# Substitutions in a minibinder designed against 7,8-dihydroneopterin aldolase

The target was 7,8-dihydroneopterin aldolase from Chloroflexota, possibly a single domain of it.

Target sequence: MRRTVSDRHEDKIMLTGLELYGFHGVLDDEKTTSQKFIIDVCLYQDLTLSGRTDDLKLTTDYSSVYKIIKNVVENNSFNLIEALANEIANKIISNFLINKVMVTVEKPNAPIDGAIFSTIAVQVTRER

Starting binder sequence: MKPLSEYTDEDLKEVFKNLDSVAEMYQYIQDIMSSGKMTDKERKVADRFQELYVEFAEEYLKNQ

In silico complex, binder last:
Amino acid sequence: MRRTVSDRHEDKIMLTGLELYGFHGVLDDEKTTSQKFIIDVCLYQDLTLSGRTDDLKLTTDYSSVYKIIKNVVENNSFNLIEALANEIANKIISNFLINKVMVTVEKPNAPIDGAIFSTIAVQVTRER
Amino acid sequence: MKPLSEYTDEDLKEVFKNLDSVAEMYQYIQDIMSSGKMTDKERKVADRFQELYVEFAEEYLKNQ
């Protein structure tokens, strides 16, 4: 039986349903009028050591991750929400000991004439 | 703590003999990453640390 970390490791830290406001979209109004975006991230990391020791020094500080996400959403203006998602993923990978991240960006109030929907979303996965 | 780029594989394995040392190294690496100034050589050491971290966690689980 082969034992590799990537094959068996499902542990993750999740930040789910982050409501942030920004200016992302191709329409002129989207560049000047704030829209709500809903962000989910999954930070893949072993949680055995931190869970058994109760030691913050052995895990990722999710409050710091939130601050990175907020900064990216608020201080950029992308045309495409997959570009926003990709930037969030890249910032997390560069700033934390996280080898794999999944980022979902929802645009629940996307301006699509005549459309009735709950949300529109993209999901990207990045791995170092 | 010495500069991160100076840690050899043997130095890193020594870190993993004690949980306090692992926690200190984790935070040391995290601080360098948060600075935004991690060099390529430092990145290689951080990557090796993460590999050893996972191996260590697997052994820790097996010994429970």

All structures and all effects on binding were predicted computationally, and none was measured.

## Contacts around target Leu58

The binder substitutions Val22Leu and Gln27Asp, both in helix 2, were together expected to weaken binding. Leu22 packed against target Leu58 as valine had. Asp27 still touched target Lys57 but lost glutamine's hydrogen bond to its backbone, a plausible cost. The starting design remained the parent sequence, the best so far and the basis for the next mutant.

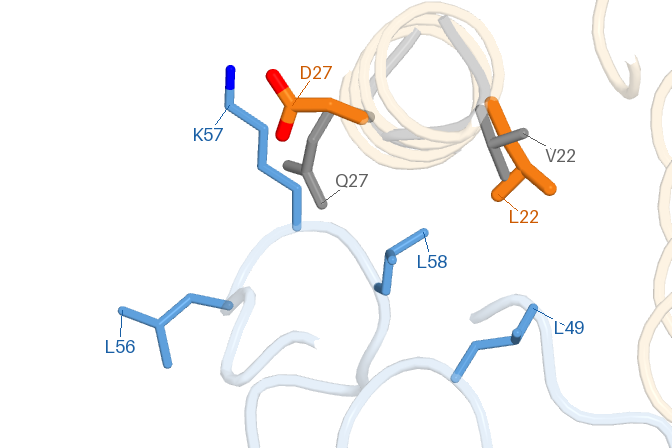
Gln27Asp and Val22Leu near target Lys57 and Leu58, with old side chains in gray, new ones in orange and target residues in blue. Dashes in these pictures mark polar contacts in a single prediction; the text goes by what most predictions agree on, which may be fewer bonds.

When Gln50Thr and Tyr53His were introduced into helix 3, the predicted result was impaired binding. Gln50 had packed on target Leu97 and hydrogen-bonded to its backbone, whereas the shorter threonine only grazed it. His53 kept tyrosine's contact with target Leu49 but not its hydrogen bond to the Leu58 backbone. A smaller, more polar ring may have suited these leucines less well.

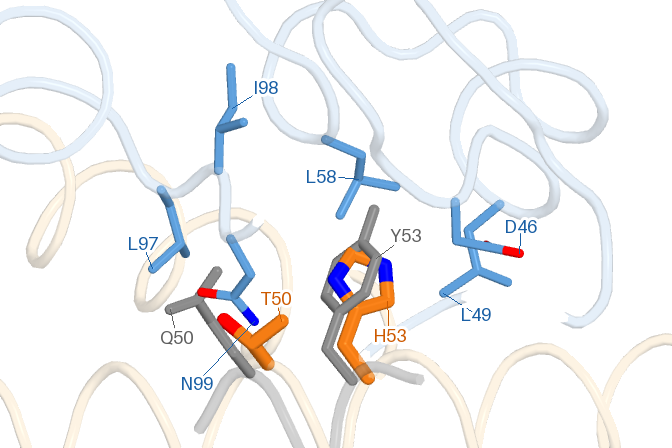
Tyr53His and Gln50Thr with target Leu49, Leu58, Leu97 and Asn99.

In the Glu58Val/Gln64Asn mutant, modelled recognition of the target was essentially intact. Glu58 had no stable partner, and valine merely brushed target Val5. At the binder's C-terminus, a faint contact with target Arg52 became a backbone hydrogen bond, without evident benefit. Neither substitution was kept.

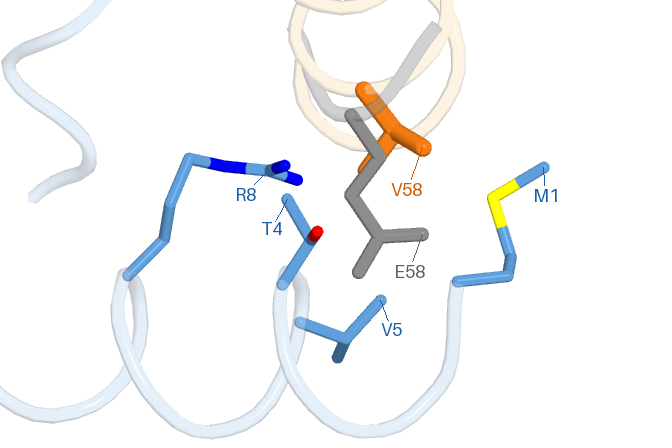
Glu58Val near target Thr4, Val5 and Arg8.

Within helix 2, Ala23Gly with Gln27Asn decreased the predicted affinity. Glycine removed the methyl group that had packed on target Leu58, and it also tends to destabilize helices. Asn27 stayed against target Lys57 but did not form the backbone hydrogen bond. Either loss could have contributed.

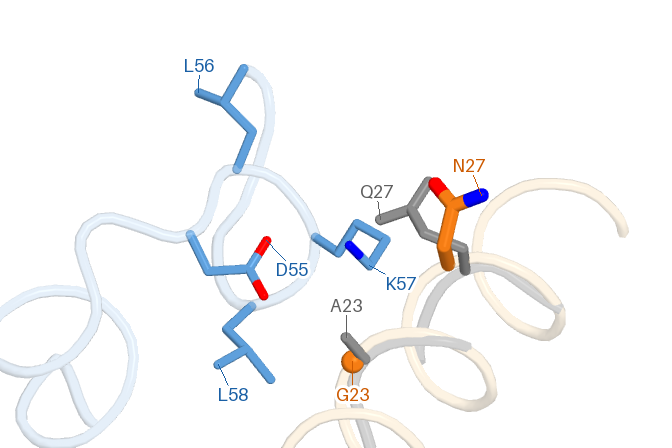
Ala23Gly and Gln27Asn beside target Lys57 and Leu58.

## Target Leu49 and the Asn95–Leu97 segment

Tyr53Leu combined with Phe56Trp was expected to weaken binding greatly. Both original rings had packed on target Leu49, and the mutant replaced one with an aliphatic chain and enlarged the other. No reliable bound structure was obtained, so the cause could not be traced to particular contacts.

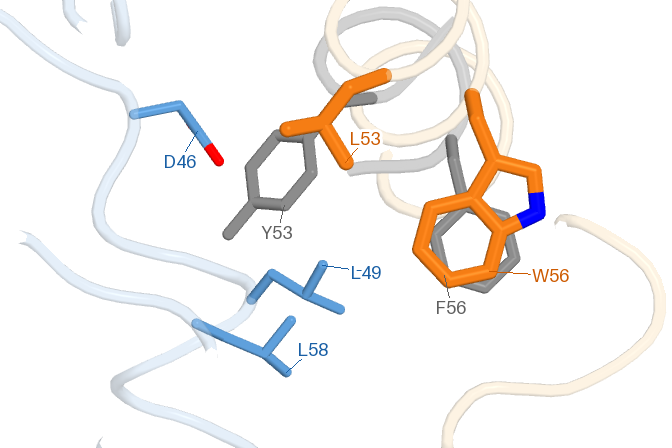
Tyr53Leu and Phe56Trp with target Asp46, Leu49 and Leu58.

With Gln50Asn and Phe56Tyr, the computed outcome was little or no change. Tyr56 packed on target Leu49 as phenylalanine had. Asn50 lost both the packing and the hydrogen bond with target Leu97, and binder Val22 no longer packed on target Leu58. This suggested that the Gln50 hydrogen bond was dispensable. The parent sequence was retained.

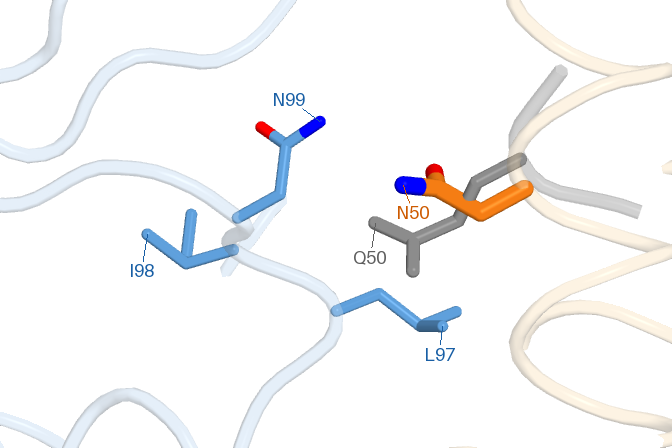
Gln50Asn near target Leu97, Ile98 and Asn99.

In the Leu19Tyr/Met33Leu mutant, predicted recognition was poorer. Leu33 preserved methionine's contacts with target Asn95, Phe96 and Leu97. Tyr19 kept leucine's packing on target Leu49 and Thr53, reached Leu58, and added hydrogen bonds to Thr53 and Asp55. However, binder Val22 and Ala23 lost target Leu58, and binder Tyr60 shifted from target Arg52 to Thr53. The larger ring may have gained its contacts at its neighbors' expense.

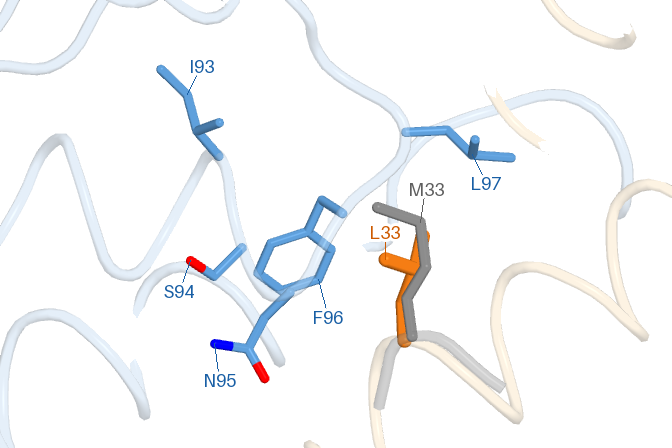
Met33Leu against target Asn95, Phe96 and Leu97.

The Met33Ala and Gln50Met pair increased the binder's predicted affinity. Ala33 touched only target Asn95, giving up Phe96 and Leu97, while Met50 packed on Leu97 without glutamine's hydrogen bond. A flexible, nonpolar chain plausibly suited that leucine, and the smaller residue at 33 may have left it room, although their contributions were not separated. Both were carried forward into a new parent sequence.

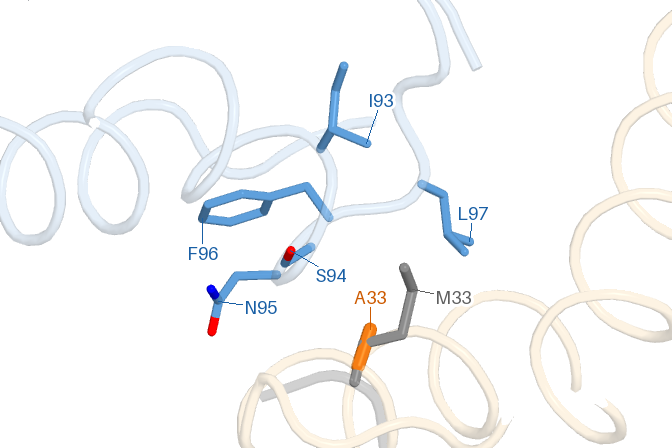
Met33Ala beside target Asn95, Phe96 and Leu97.

## The sites at target Arg8, Thr48 and Leu49

Tyr53Phe together with Glu58Asp was expected to strengthen binding. Phe53 kept the contact with target Leu49 and exchanged the hydrogen bond to the Leu58 backbone for packing on that residue, placing a nonpolar ring against two leucines. In the parent sequence, Glu58 now formed a salt bridge with target Arg3 and packed on Arg8, whereas the shorter Asp58 paired its charge with Arg8. Either change could have helped, despite binder Leu19 losing target Leu49. This mutant became the parent sequence.

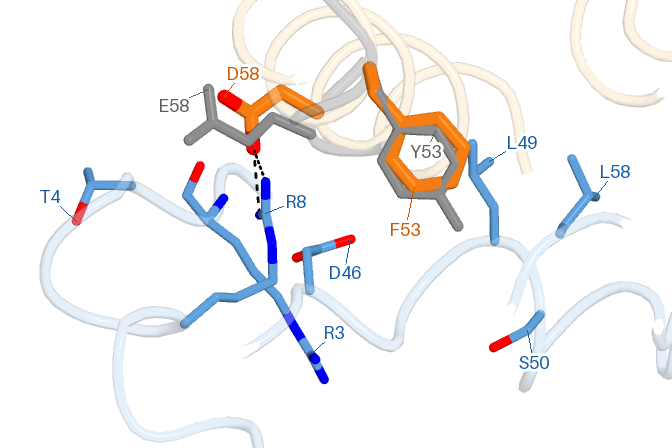
Tyr53Phe and Glu58Asp with target Arg3, Arg8, Leu49 and Leu58.

When Ala23Asn and Leu61Asn were introduced, the prediction was severe impairment. Ala23 had packed on target Leu58 and Leu61 on target Thr48, so polar amides replaced two nonpolar contacts. That mismatch was a possible cause, but the complex could not be modelled with confidence.

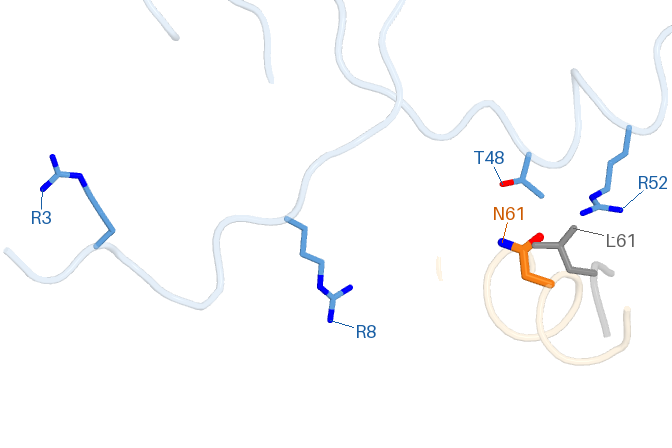
Leu61Asn near target Arg8, Thr48 and Arg52.

In the Gln27Asn/Asp58Asn mutant, computed recognition was poorer. This time Asn27 preserved both the packing and the backbone hydrogen bond with target Lys57. At binder position 58, the salt bridge with target Arg8 became a hydrogen bond from a neutral amide. The lost charge was the more visible explanation, though an effect of shortening residue 27 could not be excluded.

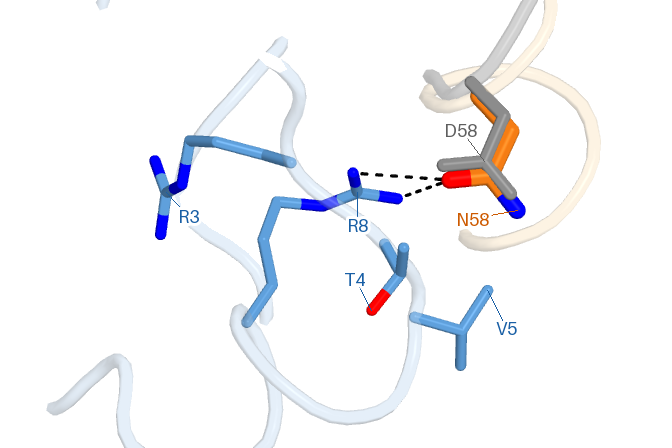
Asp58Asn near target Arg3 and Arg8.

Within helix 3, Phe56Ile with Asp58Glu lowered the predicted affinity. Ile56 still packed on target Leu49 and Glu58 still formed a salt bridge with target Arg8, but binder Ala57 lost its contact with Leu49. The β-branched isoleucine or the longer acid may have altered how the helix sat, although the contacts gave little basis for choosing between them.

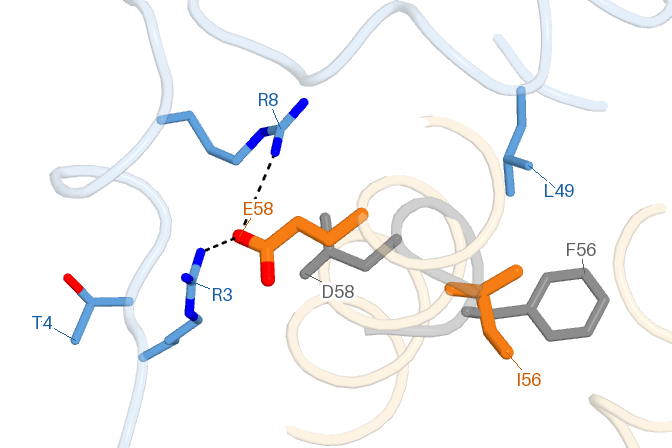
Asp58Glu and Phe56Ile with target Arg8 and Leu49.

## Binder Tyr26 and the residues around target Leu49

Val22Phe plus Leu61Phe was expected to weaken binding substantially. Val22 had only grazed target Leu58, while Phe22 packed on target Leu49. Phe61 kept the target Thr48 contact and added Leu49 and Arg52. Meanwhile, binder Tyr26 lost its hydrogen bonds to target Thr60 and the Thr59 backbone, and Gln27 lost its bond to the target Lys57 backbone. The added bulk may have pushed helix 2 out of position.

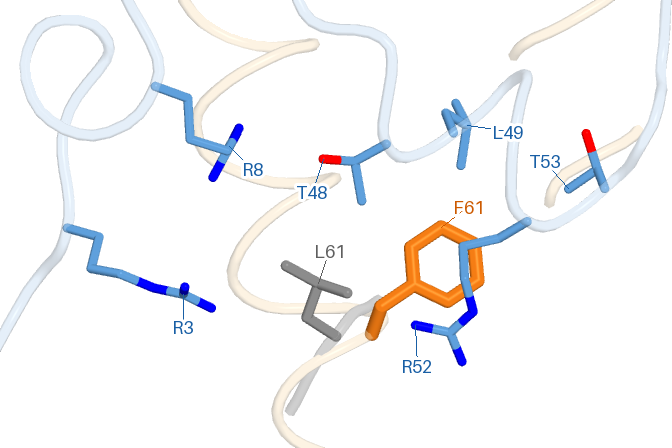
Leu61Phe beside target Thr48, Leu49 and Arg52.

With Gly36Thr and Phe56Trp, the modelled outcome was a large impairment. Gly36, in the loop after helix 2, had made a backbone hydrogen bond to target Asn95, which threonine scarcely touched. Trp56 largely lost phenylalanine's packing on target Leu49, and binder Tyr26 again lost its bonds to target Thr59 and Thr60. New backbone hydrogen bonds from binder Gln30 and Ser34 to target Leu97 and Asn95, respectively, did not compensate. Both Trp56 mutants thus fared badly, though each carried a second substitution.

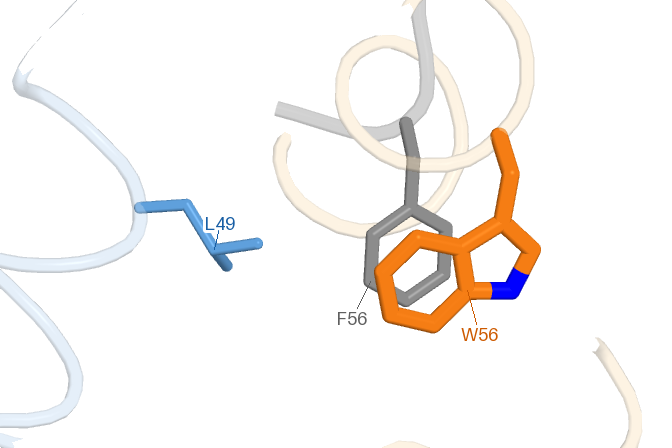
Phe56Trp beside target Leu49.

In the Tyr26Glu/Lys62Arg mutant, predicted recognition was far poorer, and no dependable complex emerged. Tyr26 had packed on target Leu58, Thr59 and Leu97 and hydrogen-bonded to Gln45, Thr60 and the Thr59 backbone. Lys62 had no stable target contact. Replacing the partly buried aromatic ring with a charged group was therefore the likelier cause.

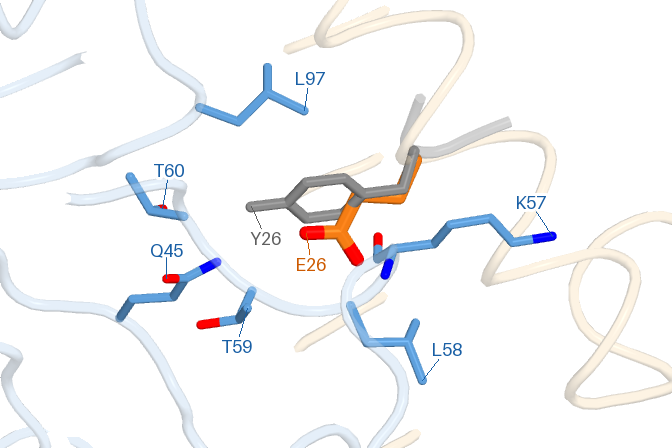
Tyr26Glu among target Gln45, Leu58, Thr59, Thr60 and Leu97.

The Ala23Ile and Tyr60Trp pair sharply decreased the binder's computed affinity. Both residues kept their predecessors' contacts and gained one, Ile23 adding target Lys57 to Leu58, and Trp60 adding target Thr53 to Leu49 and Arg52. Binder Tyr26, however, now touched target Lys57 and lost its hydrogen bond to Thr60. The larger side chains may again have disturbed its position.

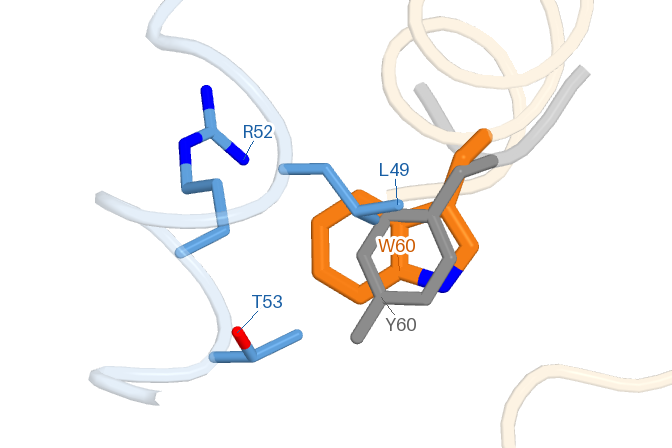
Tyr60Trp beside target Leu49, Arg52 and Thr53.

## Target Asn95 and the surrounding arginines

Gln30Ile with Asp58Gln was expected to weaken binding markedly. Ile30 kept glutamine's packing on target Phe96 and added Leu97, but could not replace its hydrogen bond to the Asn95 backbone. The neutral Gln58 lost the salt bridge and made only a faint contact with target Arg8. Binder Tyr26 also lost its bond to the target Thr59 backbone, and Phe53 its packing on target Leu58. Removing two separate polar contacts may have loosened the whole interface.

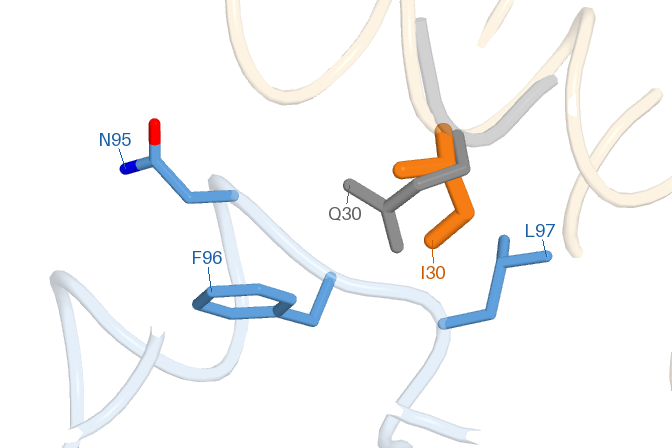
Gln30Ile near target Asn95, Phe96 and Leu97.

When Ser35Phe and Tyr60Arg were introduced, strong impairment was predicted. Both serine and phenylalanine at position 35 lay at the fringe of target Asn95. Tyr60 had packed on target Leu49 and Arg52, whereas arginine only brushed Leu49, possibly because Arg52 repelled it. Binder Tyr26 lost its bond to target Thr60, and binder Leu19 gained a contact with target Leu49 as Ala57 lost one.

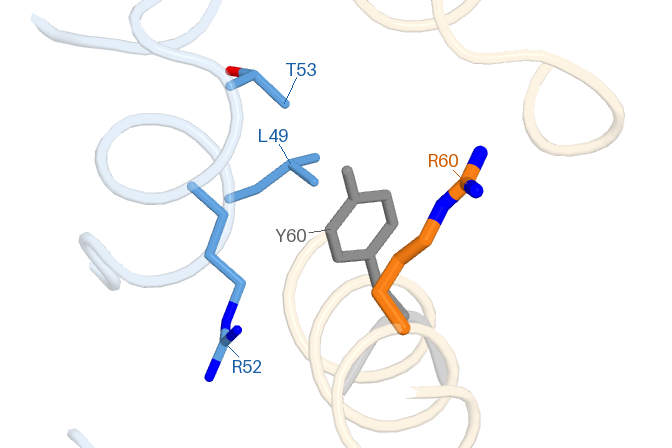
Tyr60Arg near target Leu49, Arg52 and Thr53.

In the Arg43Ile/Leu61Tyr mutant, modelled recognition was much poorer. Ile43 kept the packing on target Arg128 and removed a close pair of like charges, but forfeited arginine's hydrogen bonds to the backbone of target Ile93 and Ser94. Binder Ala33 also lost target Asn95. Tyr61 added target Arg52 to the existing Thr48 contact. The hydrogen bonds may have outweighed the repulsion, but the other mutant with a ring at position 61 had also fared badly.

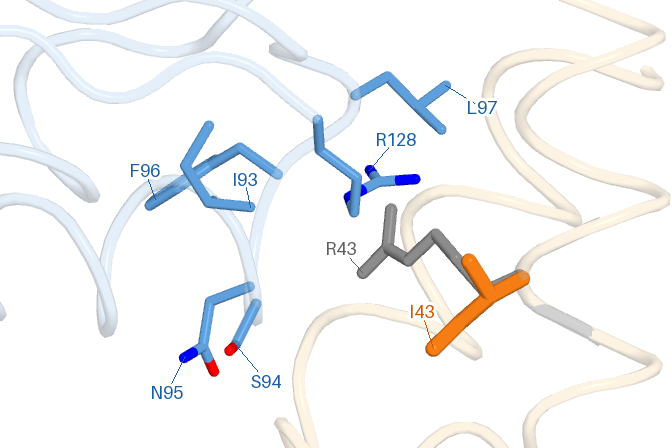
Arg43Ile near target Ile93, Ser94 and Arg128.

## What the predictions favored at this target

The best design carried Met33Ala, Gln50Met, Tyr53Phe and Glu58Asp. Its interface was modelled with confidence, and it was predicted to bind far better than the starting design.

Final binder sequence: MKPLSEYTDEDLKEVFKNLDSVAEMYQYIQDIASSGKMTDKERKVADRFMELFVEFADEYLKNQ

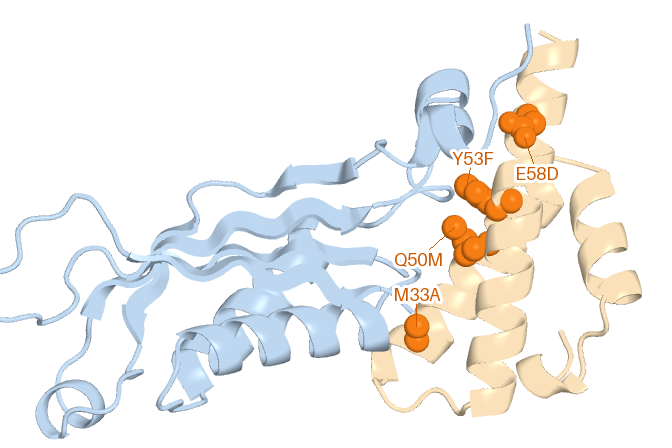
The final complex, with the target in pale blue, the binder in pale orange and side chains that differ from the start as orange spheres.

Since substitutions were made in pairs, preferences at single positions remained inferences. The predictions favored tyrosine at binder position 26, with its ring against target Leu58 and Leu97 and hydrogen bonds to Gln45, Thr59 and Thr60. Around it they favored nonpolar packing: binder Leu19, Ala23 and Phe53 on target Leu58, Ile29 and Met50 on target Leu97, Phe53, Phe56 and Tyr60 on target Leu49, and Leu61 on target Thr48. Tyrosine appeared tolerable at 56, and alanine sufficed at 33 alongside Met50.

At the edges, the predictions favored side chains that could hydrogen-bond to the target backbone: binder Gln27 to Lys57, Gln30 to Asn95, and Arg43 to Ile93 and Ser94. They also favored glycine at binder position 36 and aspartate at 58, facing target Arg8, while binder Asp47 paired with target Arg128.

The predictions argued against larger residues at binder positions 19, 22, 23 and 61, tryptophan at 56 or 60, charged replacements for Tyr26 or Tyr60, and neutral replacements for Asp58. Extra contacts from bulky side chains often came with poorer predicted binding, especially when Tyr26 lost hydrogen bonds.